A site built largely from aliphatic and aromatic side chains, with lysines among them, poses a double problem: a binder must cover the greasy surface while leaving charged groups either water or a partner. The target here is an Arm DNA-binding domain-containing protein from Aestuariivivens sediminicola, possibly just one domain of it, and the binder is a helical minibinder of 94 residues. All structures are computer models, and all effects on binding are predicted from them rather than measured.

Target sequence: MIKLNILIVITSSRIRRDNKASLICRITYDKSRKQFSTGLFINPKHWNSKQQYVELPEPDAELKNTQLSLIKIKLSQAYNYLGHLYKFIKSHPIKLVVTV

Starting binder: ENIFEVILRQLKEIKREVKEKPKKDKGKYKIVLRLVREVIKEVKEVLKEPKIIDLIIFYYQLPQLLEILKSRFGGNITELEQYFEFFLFLFKEQ

In silico complex, binder last:
């Protein structure tokens, strides 16, 4: 069974003037890899990459960790819905005629 | 016309409208323009060759874009919402 892998990565090479870096969500499925911004910015020193969470004293660490958890849940939901449908889309292309 | 082609056209129109906003409002629309560009990128990947990973990203990104458009764009996004809900309906009926 091919699984969706989710890893949160901090972009230490692009630190903003306020000493915050972007948290990037990296997803891997069937040897394909894609990344997108979580919209969260934190001080890189407050990121625990092994445990995958935001540490104190980062402002609003608990809220930010909740937001990361929600991202993972939403991605897993998308994976569950779309994994079953993908093969159907490839065999039955969906077309929509838009009436002007 | 493919539903993703319609969505792409709608997103490009929103992008154009956001870019035409006055410079004094640039901070207000900066996140809107960024997200629209990201979603356009994913829709183009789906149109080229649909892969599950790209559909997952699209499914994740579009609701976030719609939420921000409702709060910051001020324009009519009803048609885009309807096509996204139609997309969701098609996938749920499997």
């Amino acid at each position: 069974m091919i699984k969706l892998n989710i890893l949160i990565v901090i972009t230490s090479s692009r630190i903003r003037r306020d000493n915050k870096a972007s948290l990037i969500c990296r997803i891997t499925y069937d040897k394909s890899r894609k990344q997108f911004s979580t919209g969260l910015f934190i001080n890189p020193k407050h990121w625990n990459s092994k445990q995958q969470y935001v540490e104190l004293p980062e402002p609003d660490a608990e809220l930010k960790n909740t937001q990361l958890s929600l991202i993972k849940i939403k991605l897993s939901q998308a994976y569950n819905y779309l994994g079953h449908l993908y093969k159907f889309i490839k065999s039955h292309p969906i077309k929509l005629v838009v009436t002007v | 016309e493919n539903i993703f082609e319609v969505i792409l056209r709608q997103l490009k129109e929103i992008k154009r409208e956001v870019k035409e906003k006055p410079k004094k409002d640039k901070g207000k629309y900066k996140i809107v323009l960024r997200l629209v560009r990201e979603v356009i990128k994913e829709v183009k990947e789906v149109l080229k060759e649909p892969k599950i990973i790209d559909l997952i990203i699209f499914y994740y990104q579009l609701p976030q874009l719609l939420e921000i458009l409702k709060s910051r764009f001020g324009g009519n996004i009803t048609e885009l919402e309807q096509y996204f809900e139609f997309f969701l309906f098609l996938f749920k009926e499997q």

At the outset, the binder meets the target mainly through helix 3, with further contact from the end of helix 4. Every change is made in the binder, on the best design so far, which we call the template.

We begin with Tyr60Phe/Phe87Tyr. Binder Tyr60, in helix 3, lies against target Phe36, Ile71, Lys74 and Leu75, while binder Phe87, in helix 4, grazes target Leu82. The predicted consequence for complex formation is a loss. No reliable pose emerges, so there are no new contacts to inspect. The hydroxyl removed at position 60 may matter, but so may the one added at 87.

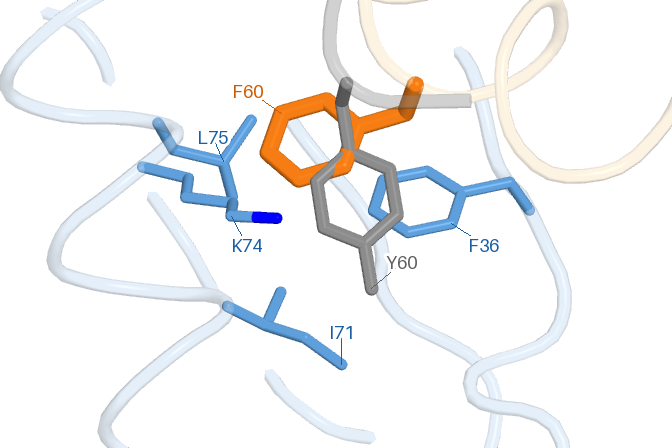
Tyr60Phe, with the old side chain in gray, the new one in orange, and target Phe36, Ile71, Lys74 and Leu75 in blue. Here and below, any dashes link polar atoms that lie close in one sampled model; a bond that most other predictions lack is treated as absent in the text.

Glu45Leu/Ile52Lys/Tyr60Glu alters the same tyrosine, along with Ile52 in helix 3, which rests on target Tyr29 and Tyr86, and Glu45 in helix 2, which just reaches target Lys34. Basically, the trio pushes predicted binding far downward. The binder cannot be placed with confidence. A likely cause is that two charges arrive on largely nonpolar surfaces, where shedding their water is costly.

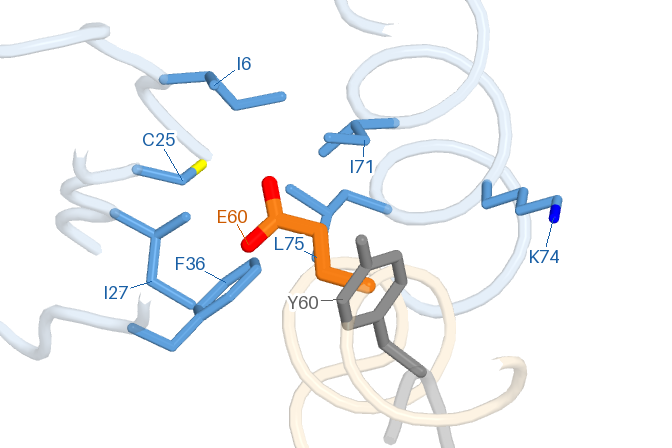
Tyr60Glu, overlaid on the template's pose, with target residues including Phe36, Ile71, Lys74 and Leu75.

Glu45Tyr/Leu55Met replaces two marginal contacts, that of binder Glu45 with target Lys34 and that of Leu55, in helix 3, with target Leu82 and Tyr86. I'd call this pair a loser for predicted binding. It yields no dependable pose, and such light original contacts do not explain why.

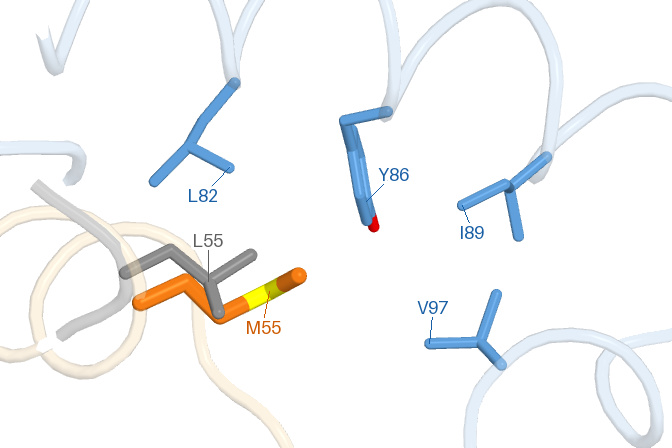
Leu55Met beside target Leu82, Tyr86, Ile89 and Val97.

In Glu1Met/Ile56Thr, the binder's N-terminal glutamate starts out brushing target Val98, and its Ile56, in helix 3, sits against target Ala78, Tyr79 and Leu82. Think of this variant as a large downgrade to expected binding. The modelled placement is uncertain. Threonine keeps isoleucine's branching but is smaller and polar, which probably suits this hydrophobic patch poorly.

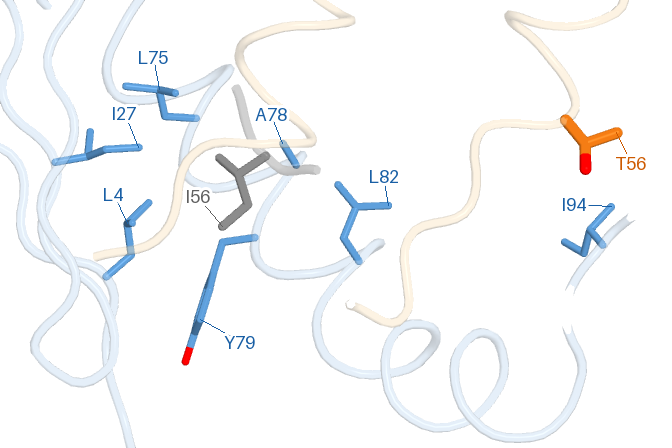
Ile56Thr, overlaid on the template's pose, with target residues including Ala78, Tyr79 and Leu82.

Glu42Thr/Ile57Leu changes a helix 2 glutamate that skims target Lys34 and a helix 3 isoleucine that contacts target Ile27 and Lys34. If I had to sum up the prediction in a word, it'd be better. Binder Thr42 makes no lasting contact, while Leu57 keeps both partners and adds target Phe36. Moving the branch point outward may help it reach that ring, though the two changes are not tested separately. Both enter the template.

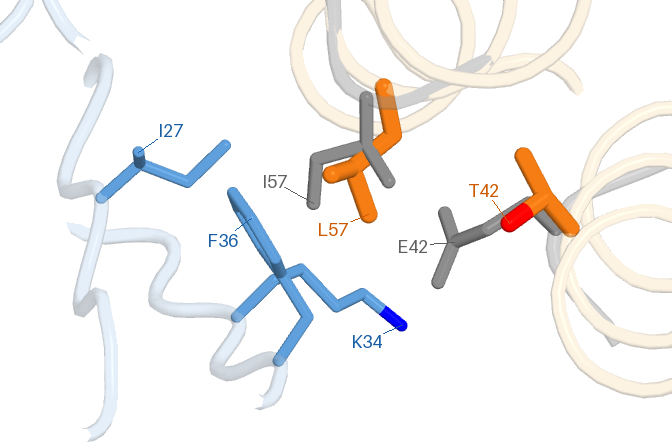
Ile57Leu and Glu42Thr with target Ile27, Lys34 and Phe36.

Now take Leu55Phe/Leu90Phe. Binder Leu55 lightly touches target Leu82 and Ile89, and Leu90, in helix 4, leans on target Val98. In summary, the prediction is neutral, and the template stays. Binder Phe55 settles against target Ile89, Phe90 has no stable partner, and binder Leu88 and Lys92 gain backbone hydrogen bonds to target Tyr81. The gains and the loss may cancel.

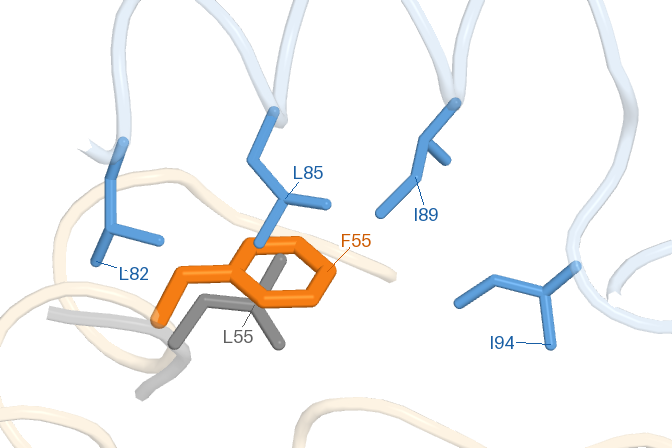
Leu55Phe with target Leu82, Leu85, Ile89 and Ile94.

Pro22Val/Tyr83His pairs a helix 1 proline that has no regular target contact with a helix 4 tyrosine resting on target Val100. For complex formation, the computed consequence is a gain. Neither new residue holds a contact, and two others disappear: binder Leu57 with target Ile27, and binder Phe86 with target Val98. The interface does not explain this result, although removing a proline might steady helix 1. Both changes carry forward.

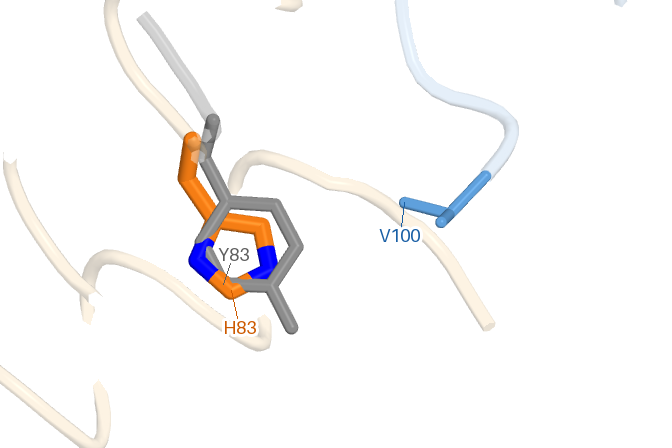
Tyr83His near target Val100.

Glu1Leu/Ile56Tyr returns to binder Glu1, still at the edge of target Val98, and binder Ile56, now against target Leu4, Ala78 and Tyr79. Basically, this pair drives expected binding sharply downward. No convincing pose is found. Tyrosine may be too bulky where threonine is too small and polar, but both variants also replace Glu1, so position 56 cannot take all the blame with certainty.

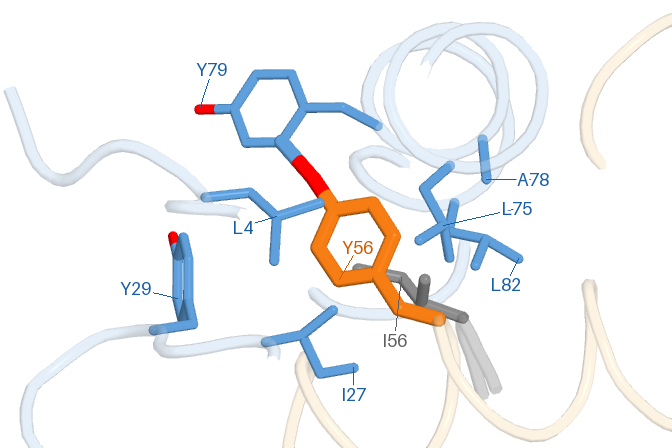
Ile56Tyr among target residues including Leu4, Tyr29, Ala78 and Tyr79.

Consider Ile52Leu/Leu57Phe/Phe86Leu. Binder Ile52 contacts target Tyr29 and Tyr86, binder Leu57 contacts target Lys34 and Phe36, and Phe86, in helix 4, grazes target Thr99. I'd call the combination a heavy loser for modelled binding. Yet Leu52 adds target Tyr79, Leu82 and Gly83, Phe57 keeps its partners, Leu86 meets target Val98, and binder Pro50 gains target Ile89. These contacts leave the loss unexplained: touching more residues need not mean fitting better.

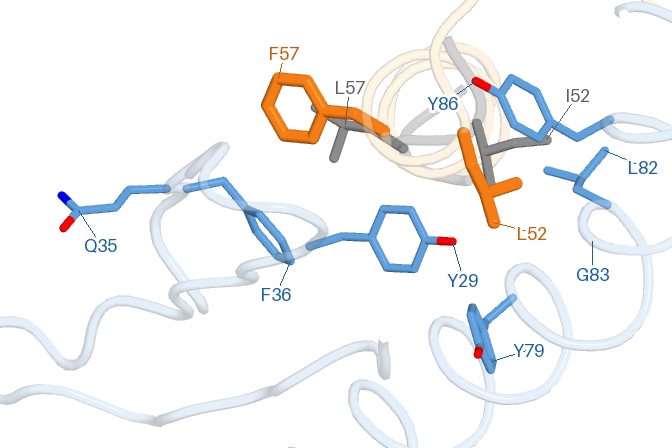
Ile52Leu and Leu57Phe with target residues including Tyr29, Phe36, Tyr79 and Tyr86.

Tyr59Ile is a single change in helix 3, where the tyrosine lies on target Ala78 and Tyr81. Think of it as an upgrade to predicted binding. Ile59 retains both partners and adds target Leu82, while binder Ile56 picks up target Tyr29. A more compact nonpolar side chain plausibly lets the helix seat more snugly. Ile59 joins the template.

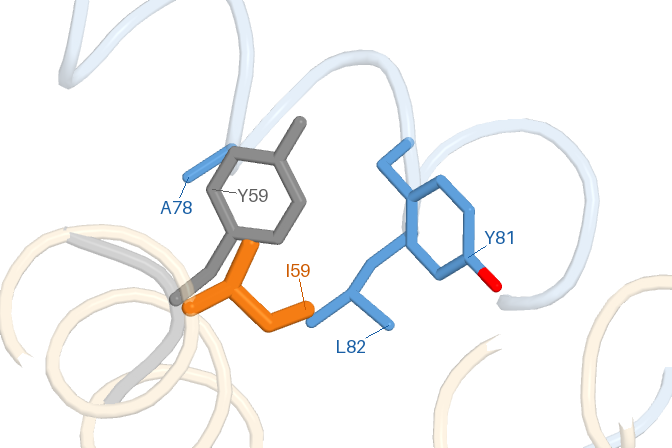
Tyr59Ile against target Ala78, Tyr81 and Leu82.

Ile59Ala/Phe86Trp/Lys92Leu trims that isoleucine and alters two helix 4 residues: Phe86, currently without a stable contact, and Lys92, which lies along target Tyr81. In a word, the prediction is neutral, so the template is unchanged. Ala59 keeps only target Ala78, Trp86 finds no partner, and Leu92 stays on target Tyr81. Binder Ile3 and Phe87 gain target Val100 and Leu82, respectively, while binder Leu57 loses target Lys34. Perhaps shedding the ring at 59 matters more than having isoleucine there, or perhaps the other changes compensate.

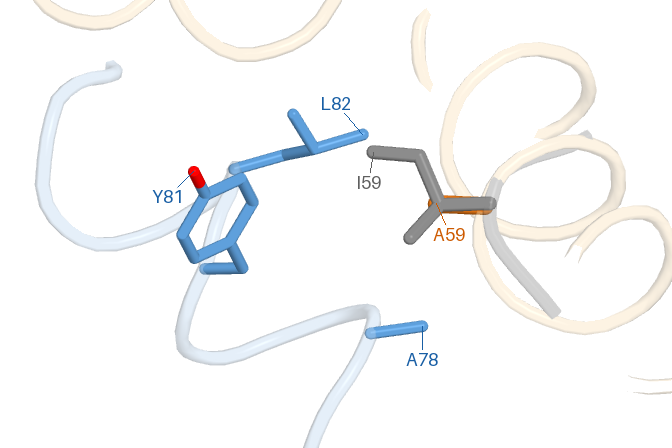
Ile59Ala against target Ala78, Tyr81 and Leu82.

Ile52Tyr/Leu55Ile/Ile56Val falls entirely within helix 3. Ile52 meets target Tyr29, Tyr86 and Ile89; Leu55 brushes target Leu82 and Ile94; and Ile56 meets target Leu4, Tyr29, Ala78 and Tyr79. The summary here is a predicted setback. Tyr52 adds target Leu82 and Ile55 skims target Leu85, but Val56 reaches only target Ala78 and Leu82. Valine may underfill the space at 56, although the larger ring at 52 could also contribute.

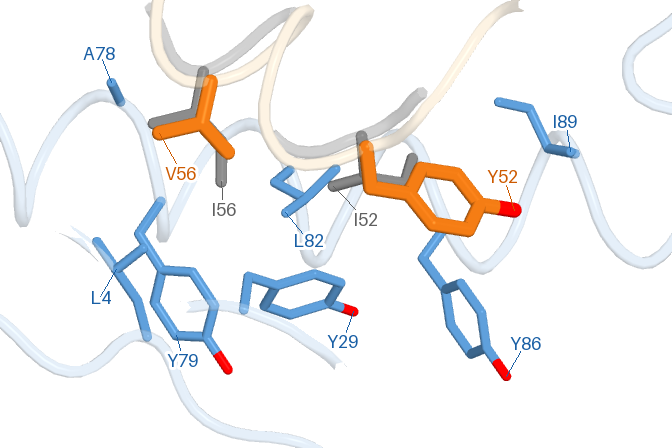
Ile56Val and Ile52Tyr with target residues including Leu4, Tyr29, Ala78, Tyr79 and Tyr86.

In Phe4Tyr/Val46Ile/Phe91Met, the first two positions, in helices 1 and 2, have no consistent target contact, while Phe91, in helix 4, presses on target Tyr81, Leu85 and Ile89. The expected consequence for the complex is a gain. Met91 contacts target Leu85 and Leu96, and both it and binder Lys92 make backbone hydrogen bonds to target His84. Tyr4 just reaches target Leu96, Ile46 stays unengaged, and binder Ile59 leaves target Tyr81. Flexible methionine may let the helix end settle differently, but its effect is not isolated. All three changes are kept.

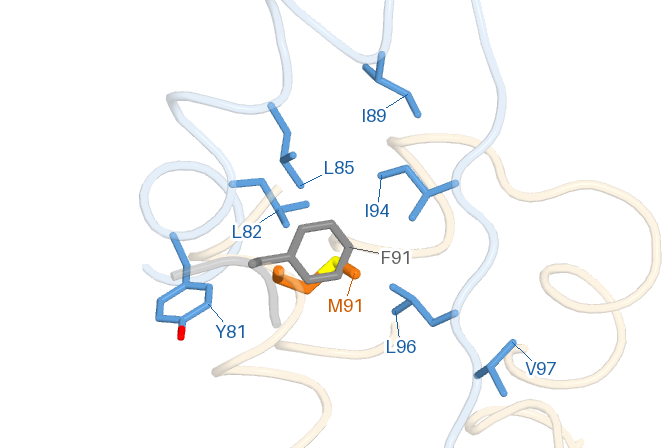
Phe91Met with target residues including Tyr81, Leu85, Ile89 and Leu96.

Leu88Lys replaces a helix 4 leucine that both nestles against target Tyr81 and makes a backbone hydrogen bond to it. Basically, the change pushes computed binding downward. Lys88 keeps the bond but loses the packing, suggesting that the ring prefers a nonpolar neighbor. The effects also spread: both bonds to target His84 vanish and binder Ile52 leaves target Tyr86, although binder Ile56 and Ile59 gain target Leu82 and Tyr81, respectively.

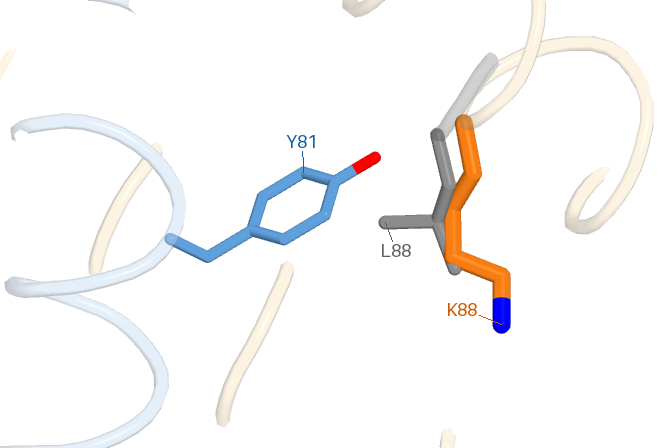
Leu88Lys beside target Tyr81.

Ile3Leu/Leu47Ile involves Ile3, in helix 1, which contacts target Leu96 and Val98 and shares a backbone-to-backbone hydrogen bond with the former. Leu47, in helix 2, has no lasting contact. I'd call the pair neutral for predicted binding, and it is not adopted. Leu3 retains only target Val98, and Ile47 remains unengaged, so this link to target Leu96 appears dispensable.

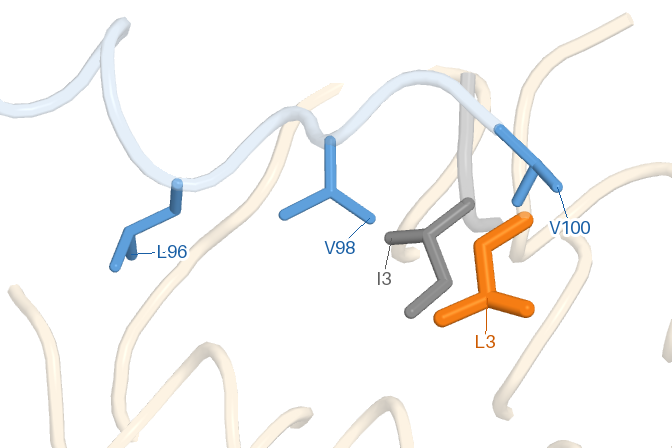
Ile3Leu with target Leu96, Val98 and Val100.

Gln10Glu/Lys30Gly/Leu90Phe changes two residues without steady target partners, in helices 1 and 2, plus binder Leu90, now on target Leu96. Think of it as neutral for expected binding, leaving the template as it is. Glu10 and Gly30 gain no contacts, Phe90 shifts to target Val98, and binder Lys92 loses its bond to target His84. One hydrophobic contact seems to substitute for another.

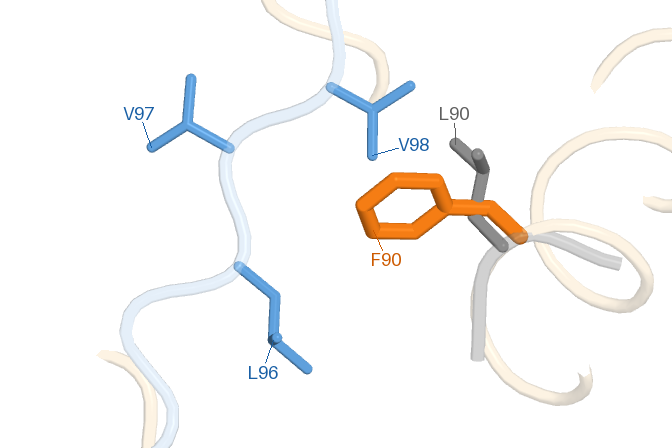
Leu90Phe with target Leu96, Val97 and Val98.

For Glu45Asp/Ile52Pro/Ile77Gly, recall that binder Glu45 grazes target Lys34 and binder Ile52 covers target Tyr29, Tyr86 and Ile89. Ile77, in a binder loop, has no regular contact. My one word for this prediction is worse. Asp45 forms a salt bridge with target Lys34, but binder Lys41 brings a like charge close, and Pro52 keeps only target Tyr29. Among other shifts, binder Lys92 and Gln94 lose target His84 and Leu85, respectively. Reduced packing at 52 and charge repulsion may outweigh the new bridge.

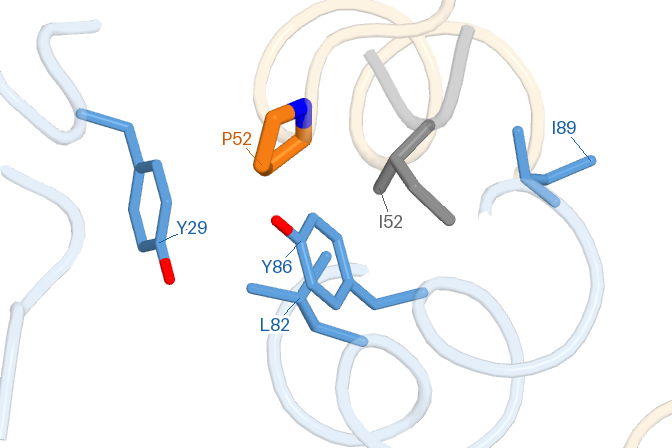
Ile52Pro with target Tyr29, Leu82, Tyr86 and Ile89.

Arg34Thr alters a helix 2 residue away from the interface. In summary, it is a neutral change in the model and is not retained. Threonine makes no target contact either, which probably explains the indifference.

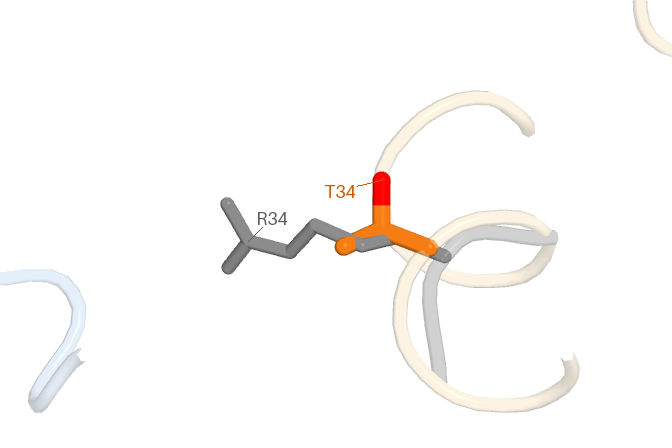
Arg34Thr, with no target residue near enough to draw.

Lys70Ser/Glu81Gln removes charges from binder helices 3 and 4, at positions with no persistent target contact. The predicted consequence for complex formation is essentially no difference, and the template stands. Neither new residue engages the target. Binder Met91 and Lys92 both lose their bonds to target His84, which suggests that those bonds contribute little.

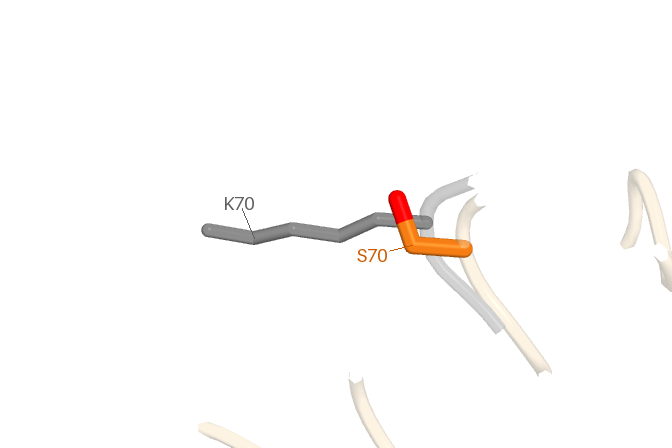
Lys70Ser, with no target residue within drawing range.

The best design overall is therefore the template carrying Phe4Tyr/Pro22Val/Glu42Thr/Val46Ile/Ile57Leu/Tyr59Ile/Tyr83His/Phe91Met. It is predicted to bind far better than the starting design, and its interface is modelled with confidence.

Final binder: ENIYEVILRQLKEIKREVKEKVKKDKGKYKIVLRLVREVIKTVKEILKEPKIIDLILFIYQLPQLLEILKSRFGGNITELEQHFEFFLFLMKEQ

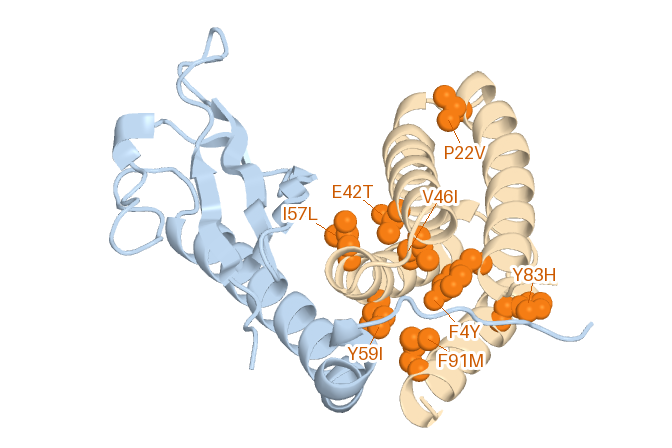
The whole final complex, with the target in pale blue, the binder in pale orange, and side chains that differ from the start as orange spheres.

What does this target want? The predictions favor a closely fitted hydrophobic face on binder helix 3: isoleucine at 52 for target Tyr29, Tyr86 and Ile89; isoleucine at 56 for target Leu4, Tyr29 and Tyr79; leucine at 57 for target Lys34 and Phe36; a compact nonpolar residue at 59 for target Ala78 and Leu82; and tyrosine at 60 for target Phe36, Lys74 and Leu75. Of these, only position 59 is tested alone. Binder Ile53, spread across the target's strands, and binder Asp54, salt-bridged to target Lys34, appear in both the starting and final interfaces but are never varied.

Beyond helix 3, the predictions favor leucine over lysine at binder position 88, against target Tyr81, and more tentatively methionine at 91, against target Leu85 and Leu96. Binder positions 3 and 90 tolerate the hydrophobic swaps tried. The models argue against putting charges on the hydrophobic face, resizing position 56, or reshaping position 52, and every variant that replaces binder Glu1 or Glu45 also fares worse, though always alongside other changes. Above all, they appear to favor side chains of fitting size and shape, since extra contacts alone do not reliably improve predicted binding.